Target, a winged helix-turn-helix transcriptional regulator from bacteria: MANFAGMSPAAMDRLFVALGDASRRHILVQLAERGALSVGEASRGLDLSPAGITKHVKVLEEAGLVSRRLAGRRHVLSLESERLLLAEDWIDRYRSLWEHSLERLAAVAAHLEAEGEDSD
Starting binder, a 63-residue minibinder: MKKKLKKTLDKLFKAAKKENNEQIDDLVKDNGIGDGTKEFLKYIAEKAFQEKYDYLIKLIDKR

Where on the target does the binder sit? The site is mostly helical. One part runs from M12 to G20, with R25 nearby; the other is the long helix from W90 to S119. It mixes greasy and aromatic residues (F16, W90, W98, L105, L112) with charged ones (D13, R25, R104, E113).

How are designs judged? Every verdict on binding comes from a predicted interface score, and the structures are modelled too; nothing here is measured. Each design is compared with the template, the best design so far. The starting binder has no reliably modelled position on the target, so its contacts can't be described.

### Design 1: positions 5, 31 and 45

What happens when L5->A and N31->H on the binder's first helix are combined with A45->Y on its second?

Result: The trio is predicted to diminish binding, and the template stays. Neither version has a dependable modelled position, so contacts can't explain the drop or say which substitution matters.

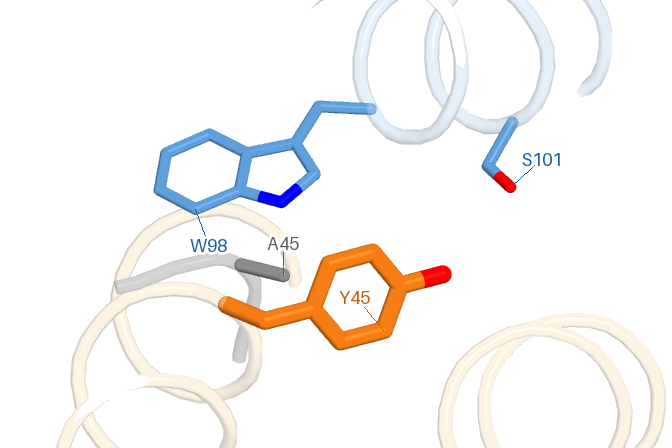
Close-up of A45->Y, with the old side chain in gray, the new one in orange and target residues W98 and S101 in blue. Each close-up shows one of several predicted models, with close polar atoms joined by dashes; a bond that most other predictions lack is treated as absent in the text.

### Design 2: positions 12, 27, 40 and 52

What do L12->V and L27->R on helix 1 do alongside F40->E and K52->E on helix 2?

Result: The predicted effect is negative, so the template is kept. The pose remains unreliable. One possible reason is that L27->R and F40->E put charge where there were greasy side chains, but the four changes can't be separated.

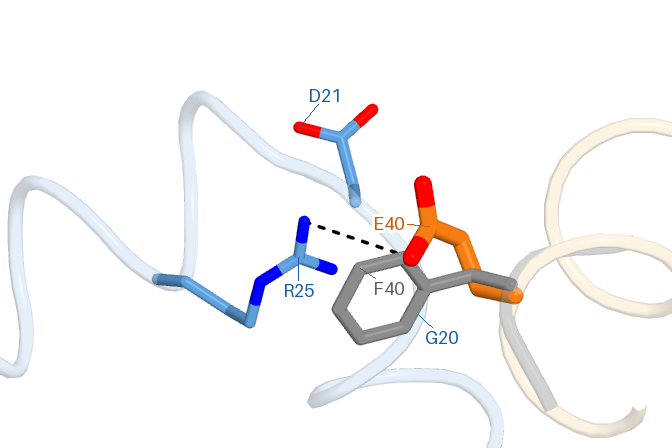
Close-up of F40->E, the old binder laid onto the new pose, with target residues G20, D21 and R25.

### Design 3: positions 34, 37, 40 and 60

How does the template respond to G34->E in the loop between the helices, with T37->L, F40->N and I60->Y on helix 2?

Result: This set is expected to reduce affinity and is not carried forward. There are still no trustworthy contacts to read. F40->N gives up a greasy aromatic ring for a small polar group, which may contribute, though three other changes come with it.

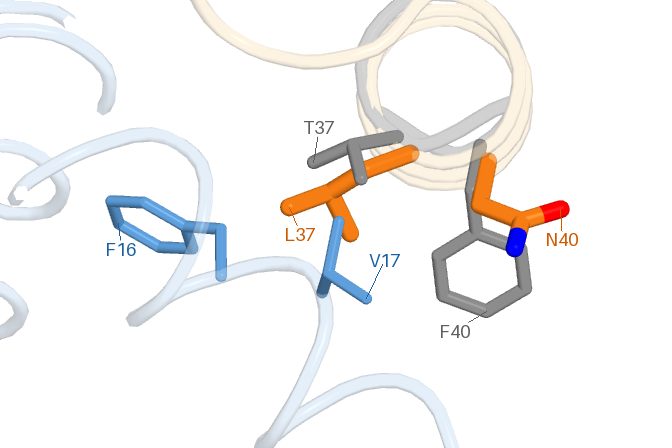
Close-up of T37->L and F40->N, the old binder laid onto the new pose, with target residues F16 and V17.

### Design 4: position 20

What does a single substitution, N20->D on helix 1, do?

Result: It is predicted to destabilize the complex, and the template is unchanged. Here the effect belongs to one residue. Aspartate is similar in size to asparagine but carries a negative charge, so charge is the likelier cause; without a firm pose, the contacts can't confirm it.

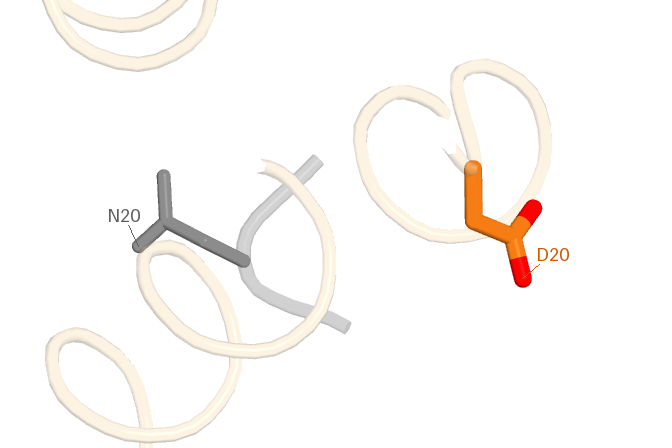
Close-up of N20->D, the old binder laid onto the new pose, with no target residue close enough to be drawn.

### Design 5: positions 5, 20 and 40

Can L5->I and N20->S on helix 1 work with F40->L on helix 2?

Result: Binding is predicted to weaken, so the template stays in place. F40->L keeps a greasy side chain but loses the aromatic ring. Whether that matters is unclear, because the substitutions arrive together and no position is modelled reliably.

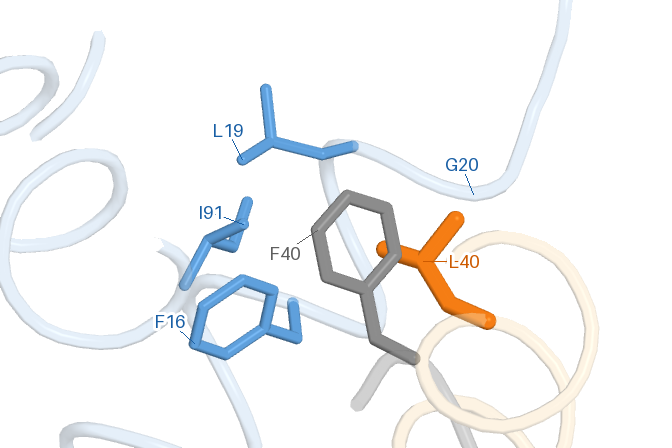
Close-up of F40->L, with target residues F16, L19, G20 and I91.

### Design 6: positions 34, 40 and 56

What if the loop takes G34->K while helix 2 takes F40->Y and L56->Y?

Result: The predicted effect is neutral, and the template is retained. F40->Y preserves the aromatic ring, which may help this set hold level, but the contacts are too uncertain to test the idea.

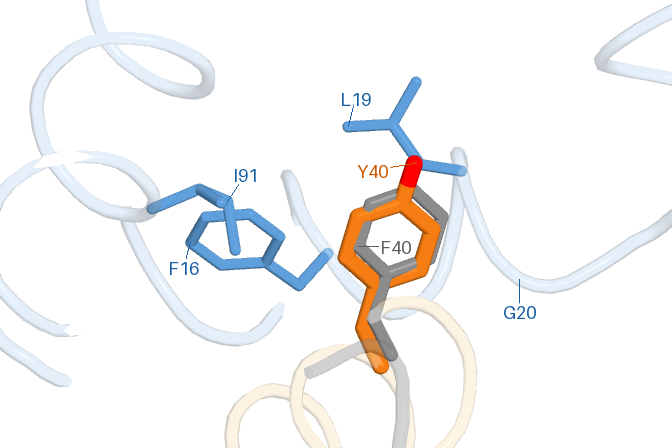
Close-up of F40->Y, with target residues F16, L19, G20 and I91.

### Design 7: position 5

Does L5->M, made alone near the start of helix 1, change anything?

Result: Predicted affinity barely moves, and the template stays. Leucine and methionine are both greasy and similar in size, a plausible reason for the small effect. There is still no reliable pose.

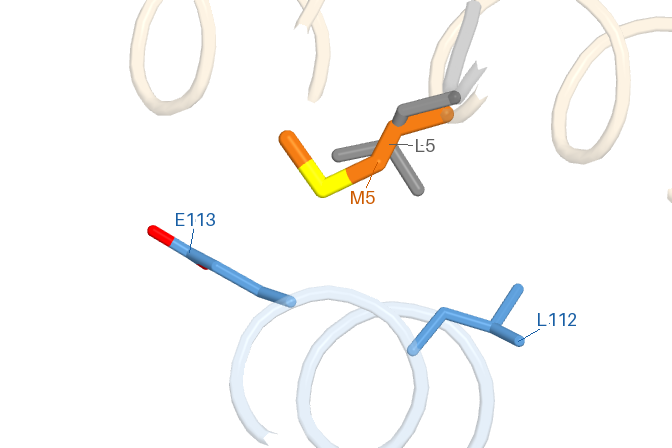
Close-up of L5->M, with target residues L112 and E113.

### Design 8: positions 16, 30 and 37

What do A16->L and D30->R on helix 1 bring when joined by T37->Q at the start of helix 2?

Result: Together they are predicted to boost binding, and this design becomes the template. Contacts can now be read. L16 lies against target S101 and L105, while Q37 touches M12, D13, F16 and W90, and its backbone hydrogen-bonds to D13. R30 has no lasting contact. Greasy L16 suits L105, but the gain can't be divided among the three.

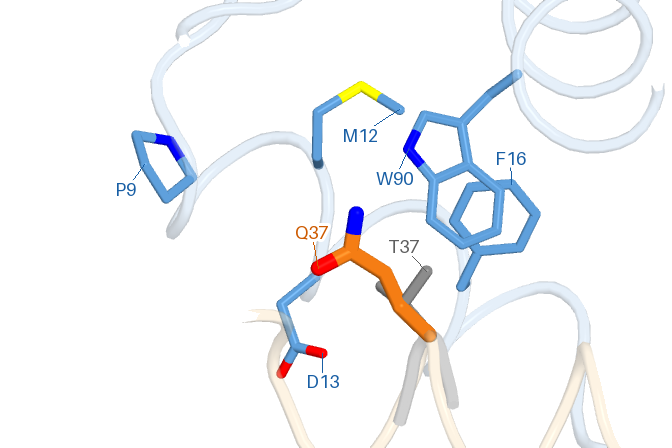
Close-up of T37->Q, with target residues P9, M12, D13, F16 and W90.

### Design 9: position 44

What follows from trimming helix 2 with I44->V alone?

Result: The change is predicted to stabilize the complex, and the design becomes the template. I44 rests on target W98; V44 touches both W98 and I91. L59 also gains E113, while L5 loses L112 and L56 loses L105. The slimmer side chain may simply fit better between its neighbours.

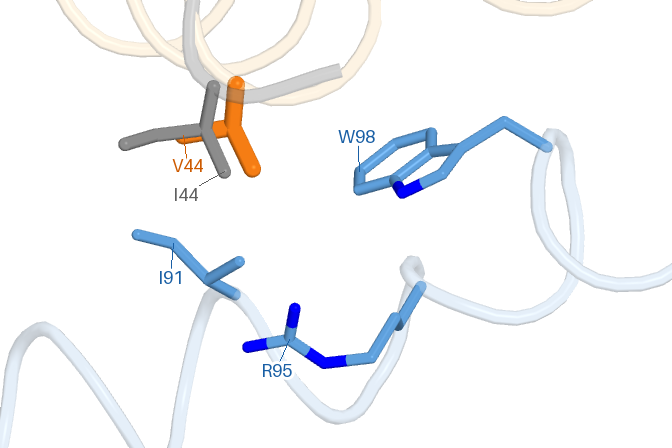
Close-up of I44->V, with target residues I91, R95 and W98.

### Design 10: positions 5 and 63

How do L5->N on helix 1 and R63->F at the binder's far end behave together?

Result: No real change in affinity is expected, so the template remains. R63 gives up a salt bridge with target E115 and its contact with L112, and F63 finds nothing steady. Elsewhere, N5 and T8 settle on L112 and L9 reaches L105 and A109, though L59 leaves E113. These gains may offset the lost charge pairing.

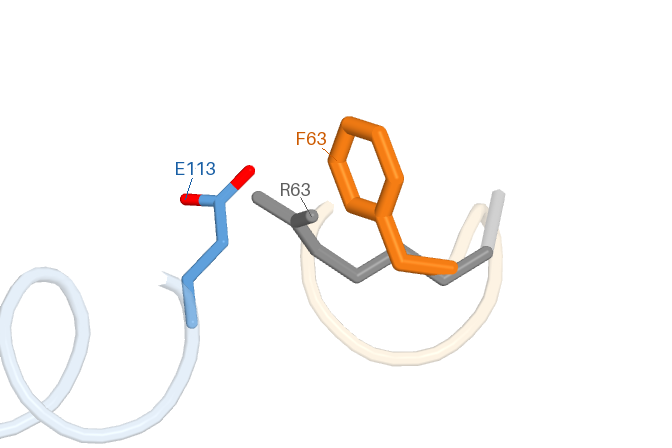
Close-up of R63->F, the old binder laid onto the new pose, with target residue E113.

### Design 11: positions 27 and 33

What does reshaping greasy residues do, with L27->V on helix 1 and I33->L in the loop?

Result: The predicted effect is positive, and this pair enters the template. V27 keeps the contact with target Y94 and adds L97. L33 keeps W90 but no longer touches Y94. Both positions stay greasy against a greasy, aromatic surface, which fits the result without showing which change helps.

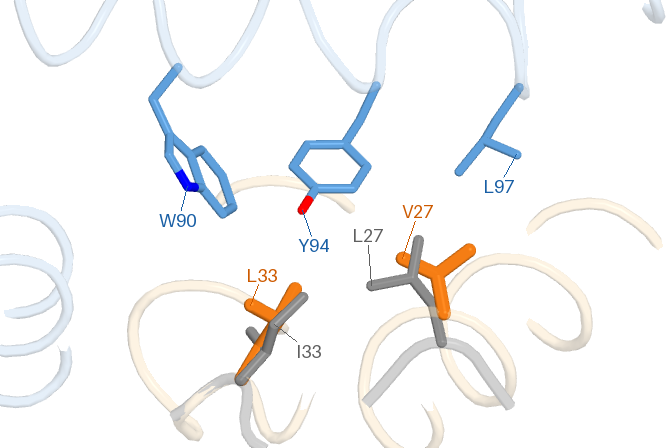
Close-up of L27->V and I33->L, with target residues W90, Y94 and L97.

### Design 12: position 20

What does N20->D do on this newer template?

Result: It is again predicted to diminish binding, and the template stands. The N20 side chain hydrogen-bonds to the backbone of target W98. D20 still touches W98 but hydrogen-bonds to S101 instead. Several neighbours gain contacts, so counting them doesn't explain the loss; the added negative charge may be costly.

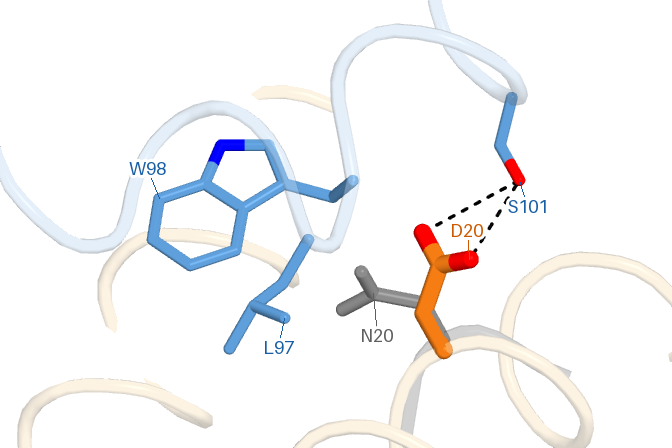
Close-up of N20->D, with target residues L97, W98 and S101.

### Design 13: positions 5, 45, 55 and 60

Can L5->F on helix 1 join A45->I, Y55->L and I60->Y on helix 2?

Result: The combination is expected to reduce affinity, leaving the template as it was. F5 spreads over target A109, L112 and E113, and I45 adds L97 to W98. Against that, Y55 loses its hydrogen bond to E113, Y60 trades L112 for E113, and N20 and L41 both leave W98. The lost polar contact is one plausible cost.

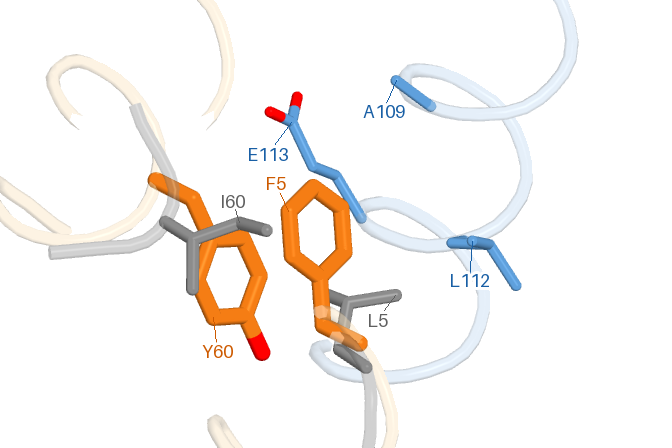
Close-up of L5->F and I60->Y, the old binder laid onto the new pose, with target residues A109, L112 and E113.

### Design 14: positions 5, 12, 13 and 59

What if helix 1 takes L5->M, L12->A and F13->A while helix 2 takes L59->Q?

Result: The set is predicted to enhance binding, and it becomes the template. M5 now rests on target L112 and E113, A12 moves from L105 to V108, and A13 keeps L105. Q59 loses L112, but T8 gains it, and L9 gains L105 and A109. The small alanines may leave room for these neighbours, though no single change earns the credit.

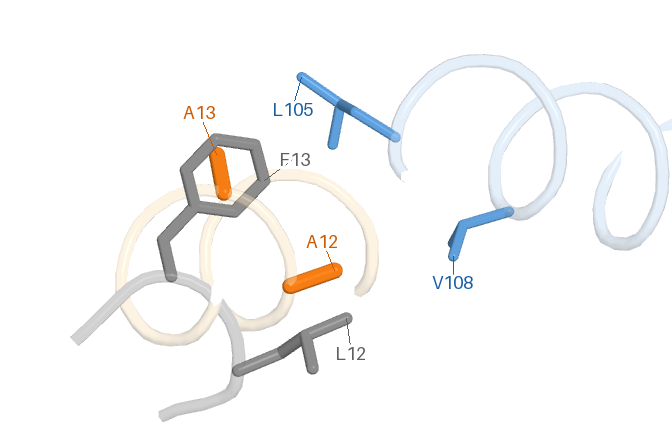
Close-up of L12->A and F13->A, with target residues L105 and V108.

### Design 15: positions 20, 43 and 49

How does N20->D fare beside Y43->L and F49->I on helix 2?

Result: The prediction is essentially level, and the template is kept. D20 adds a hydrogen bond to target S101, while L43 loses the one Y43 makes to R25, as expected for a side chain with no polar group. I49 keeps S101 and L102. Gains and losses may cancel.

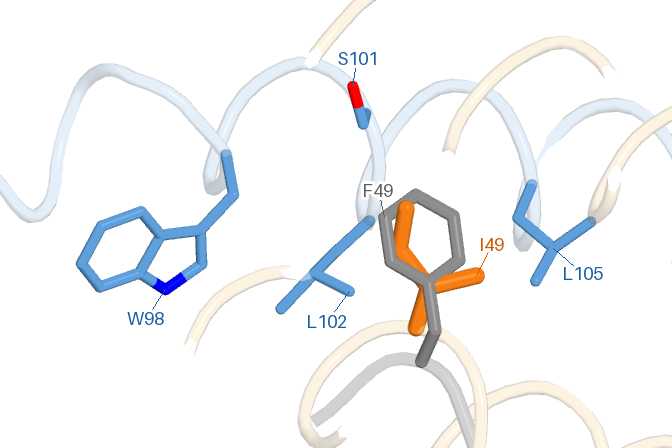
Close-up of F49->I, with target residues W98, S101, L102 and L105.

### Design 16: positions 9, 16, 40 and 56

What do L9->A and L16->F on helix 1 do with F40->I and L56->F on helix 2?

Result: The complex is predicted to be strongly destabilized, and the template holds. F16 adds V108 on the target, but A9 loses most of its grip on L105 and A109. I40 keeps only F16, dropping L19 and I91, and Y43 lets go of R25. Lost greasy contact is a likely factor, shared among several changes.

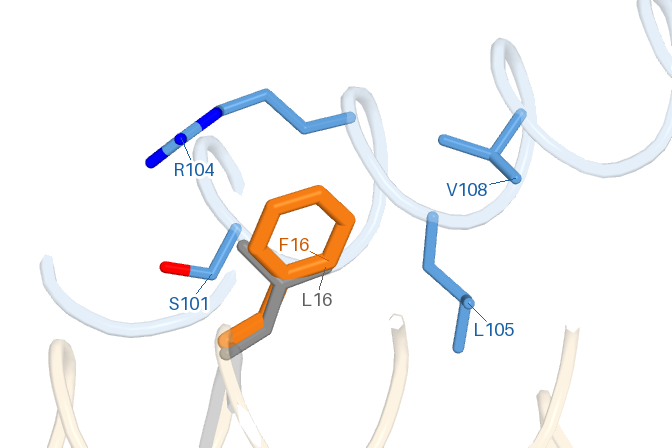
Close-up of L16->F, with target residues S101, R104, L105 and V108.

### Design 17: positions 35 and 37

What happens at the start of helix 2 with D35->N and Q37->V?

Result: Predicted binding falls sharply, and the template stays. N35 gains a backbone hydrogen bond to target D13. V37 keeps its own backbone bond there, plus F16 and W90, but its side chain no longer rests on D13. Losing a polar group beside a charged residue may hurt, yet such modest contact changes don't fully explain so large a drop.

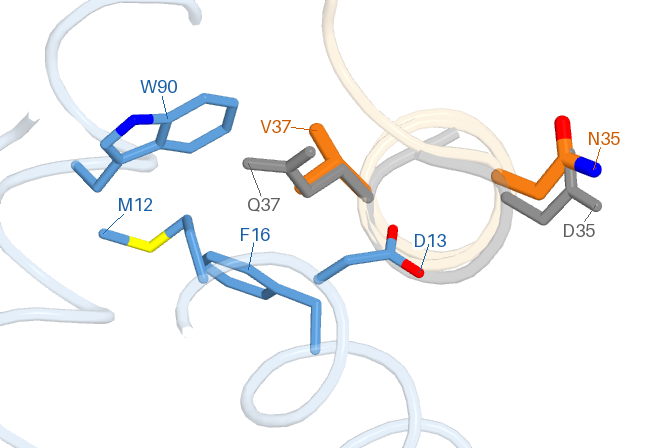
Close-up of Q37->V and D35->N, with target residues M12, D13, F16 and W90.

### Design 18: positions 16 and 31

Do L16->I and N31->H, both on helix 1, alter the balance?

Result: The predicted effect is close to nil, so the template is unchanged. I16 keeps R104 and L105 and adds S101, and H31 hydrogen-bonds to target Y94. Meanwhile N20 and L41 leave W98, and A13 leaves L105. New contacts and lost ones plausibly offset each other.

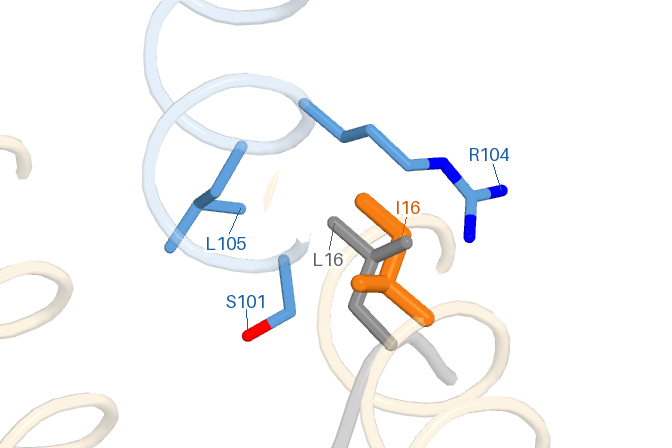
Close-up of L16->I, with target residues S101, R104 and L105.

### Design 19: positions 34 and 49

What do G34->D in the loop and F49->L on helix 2 do together?

Result: A large loss of affinity is expected, and the template is retained. D34 places a negative charge near target D13, also negative, and Q37 loses both its backbone hydrogen bond and its contact there. L49 keeps L102 but drops S101. Repulsion between like charges is a likely contributor, though F49->L may add to the loss.

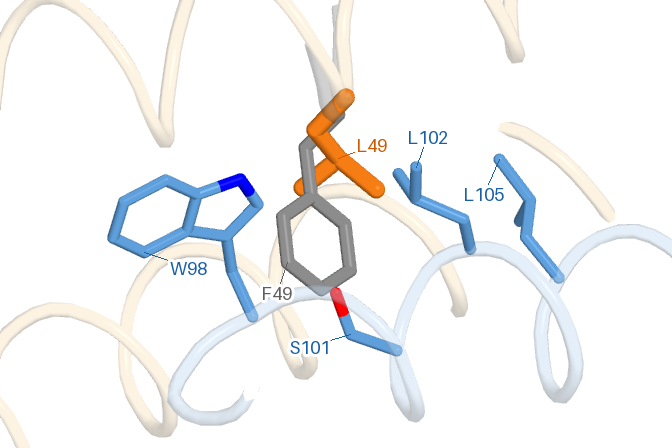
Close-up of F49->L, with target residues W98, S101, L102 and L105.

### The best design

Which design ranks highest overall? It is design 14, predicted to bind far better than the starting binder.

Best design: MKKKMKKTLDKAAKALKKENNEQIDDVVKRNGLGDGQKEFLKYVAEKAFQEKYDYLIKQIDKR

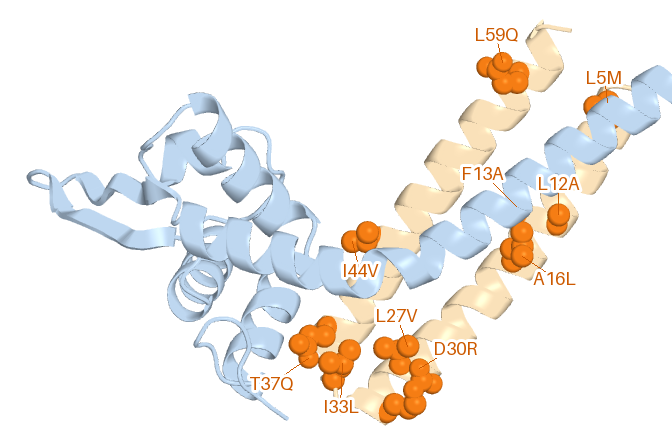
The whole final complex, with the target in pale blue, the binder in pale orange and the side chains that differ from the start as orange spheres.

### What this target wants from a binder

Which positions carry the interface? In the final model, helix 1 lays M5, T8, L9, A12, A13 and L16 along the target's L105 to E113 stretch, and E19 forms a salt bridge with R104. V27 and L33 meet Y94, L97 and W90. On helix 2, F40 covers F16, L19 and I91; L41, V44 and A45 gather around W98; F49 and L56 reach S101 to A109.

What kind of side chain does each need? The predictions favor greasy residues over most of this surface, sized to fit. Valine at 44 is the clearest case, since it is tested alone. Position 5 accepts methionine in place of leucine, and position 16 seems to tolerate leucine or isoleucine. An aromatic ring at 40 looks wise: tyrosine holds level there, while every set without a ring does worse, always alongside other changes. Near D13, the backbone hydrogen bonds of G36 and Q37 look worth keeping, with glutamine favored at 37.

What is best avoided? Negative charge at 34 is a poor bet beside D13, as both sets carrying it do worse. N20->D lowers predicted binding both times it is made alone, yet is neutral in a later combination, so that warning depends on context. Changes at 9, 49 and 56 call for care, but their effects are never isolated.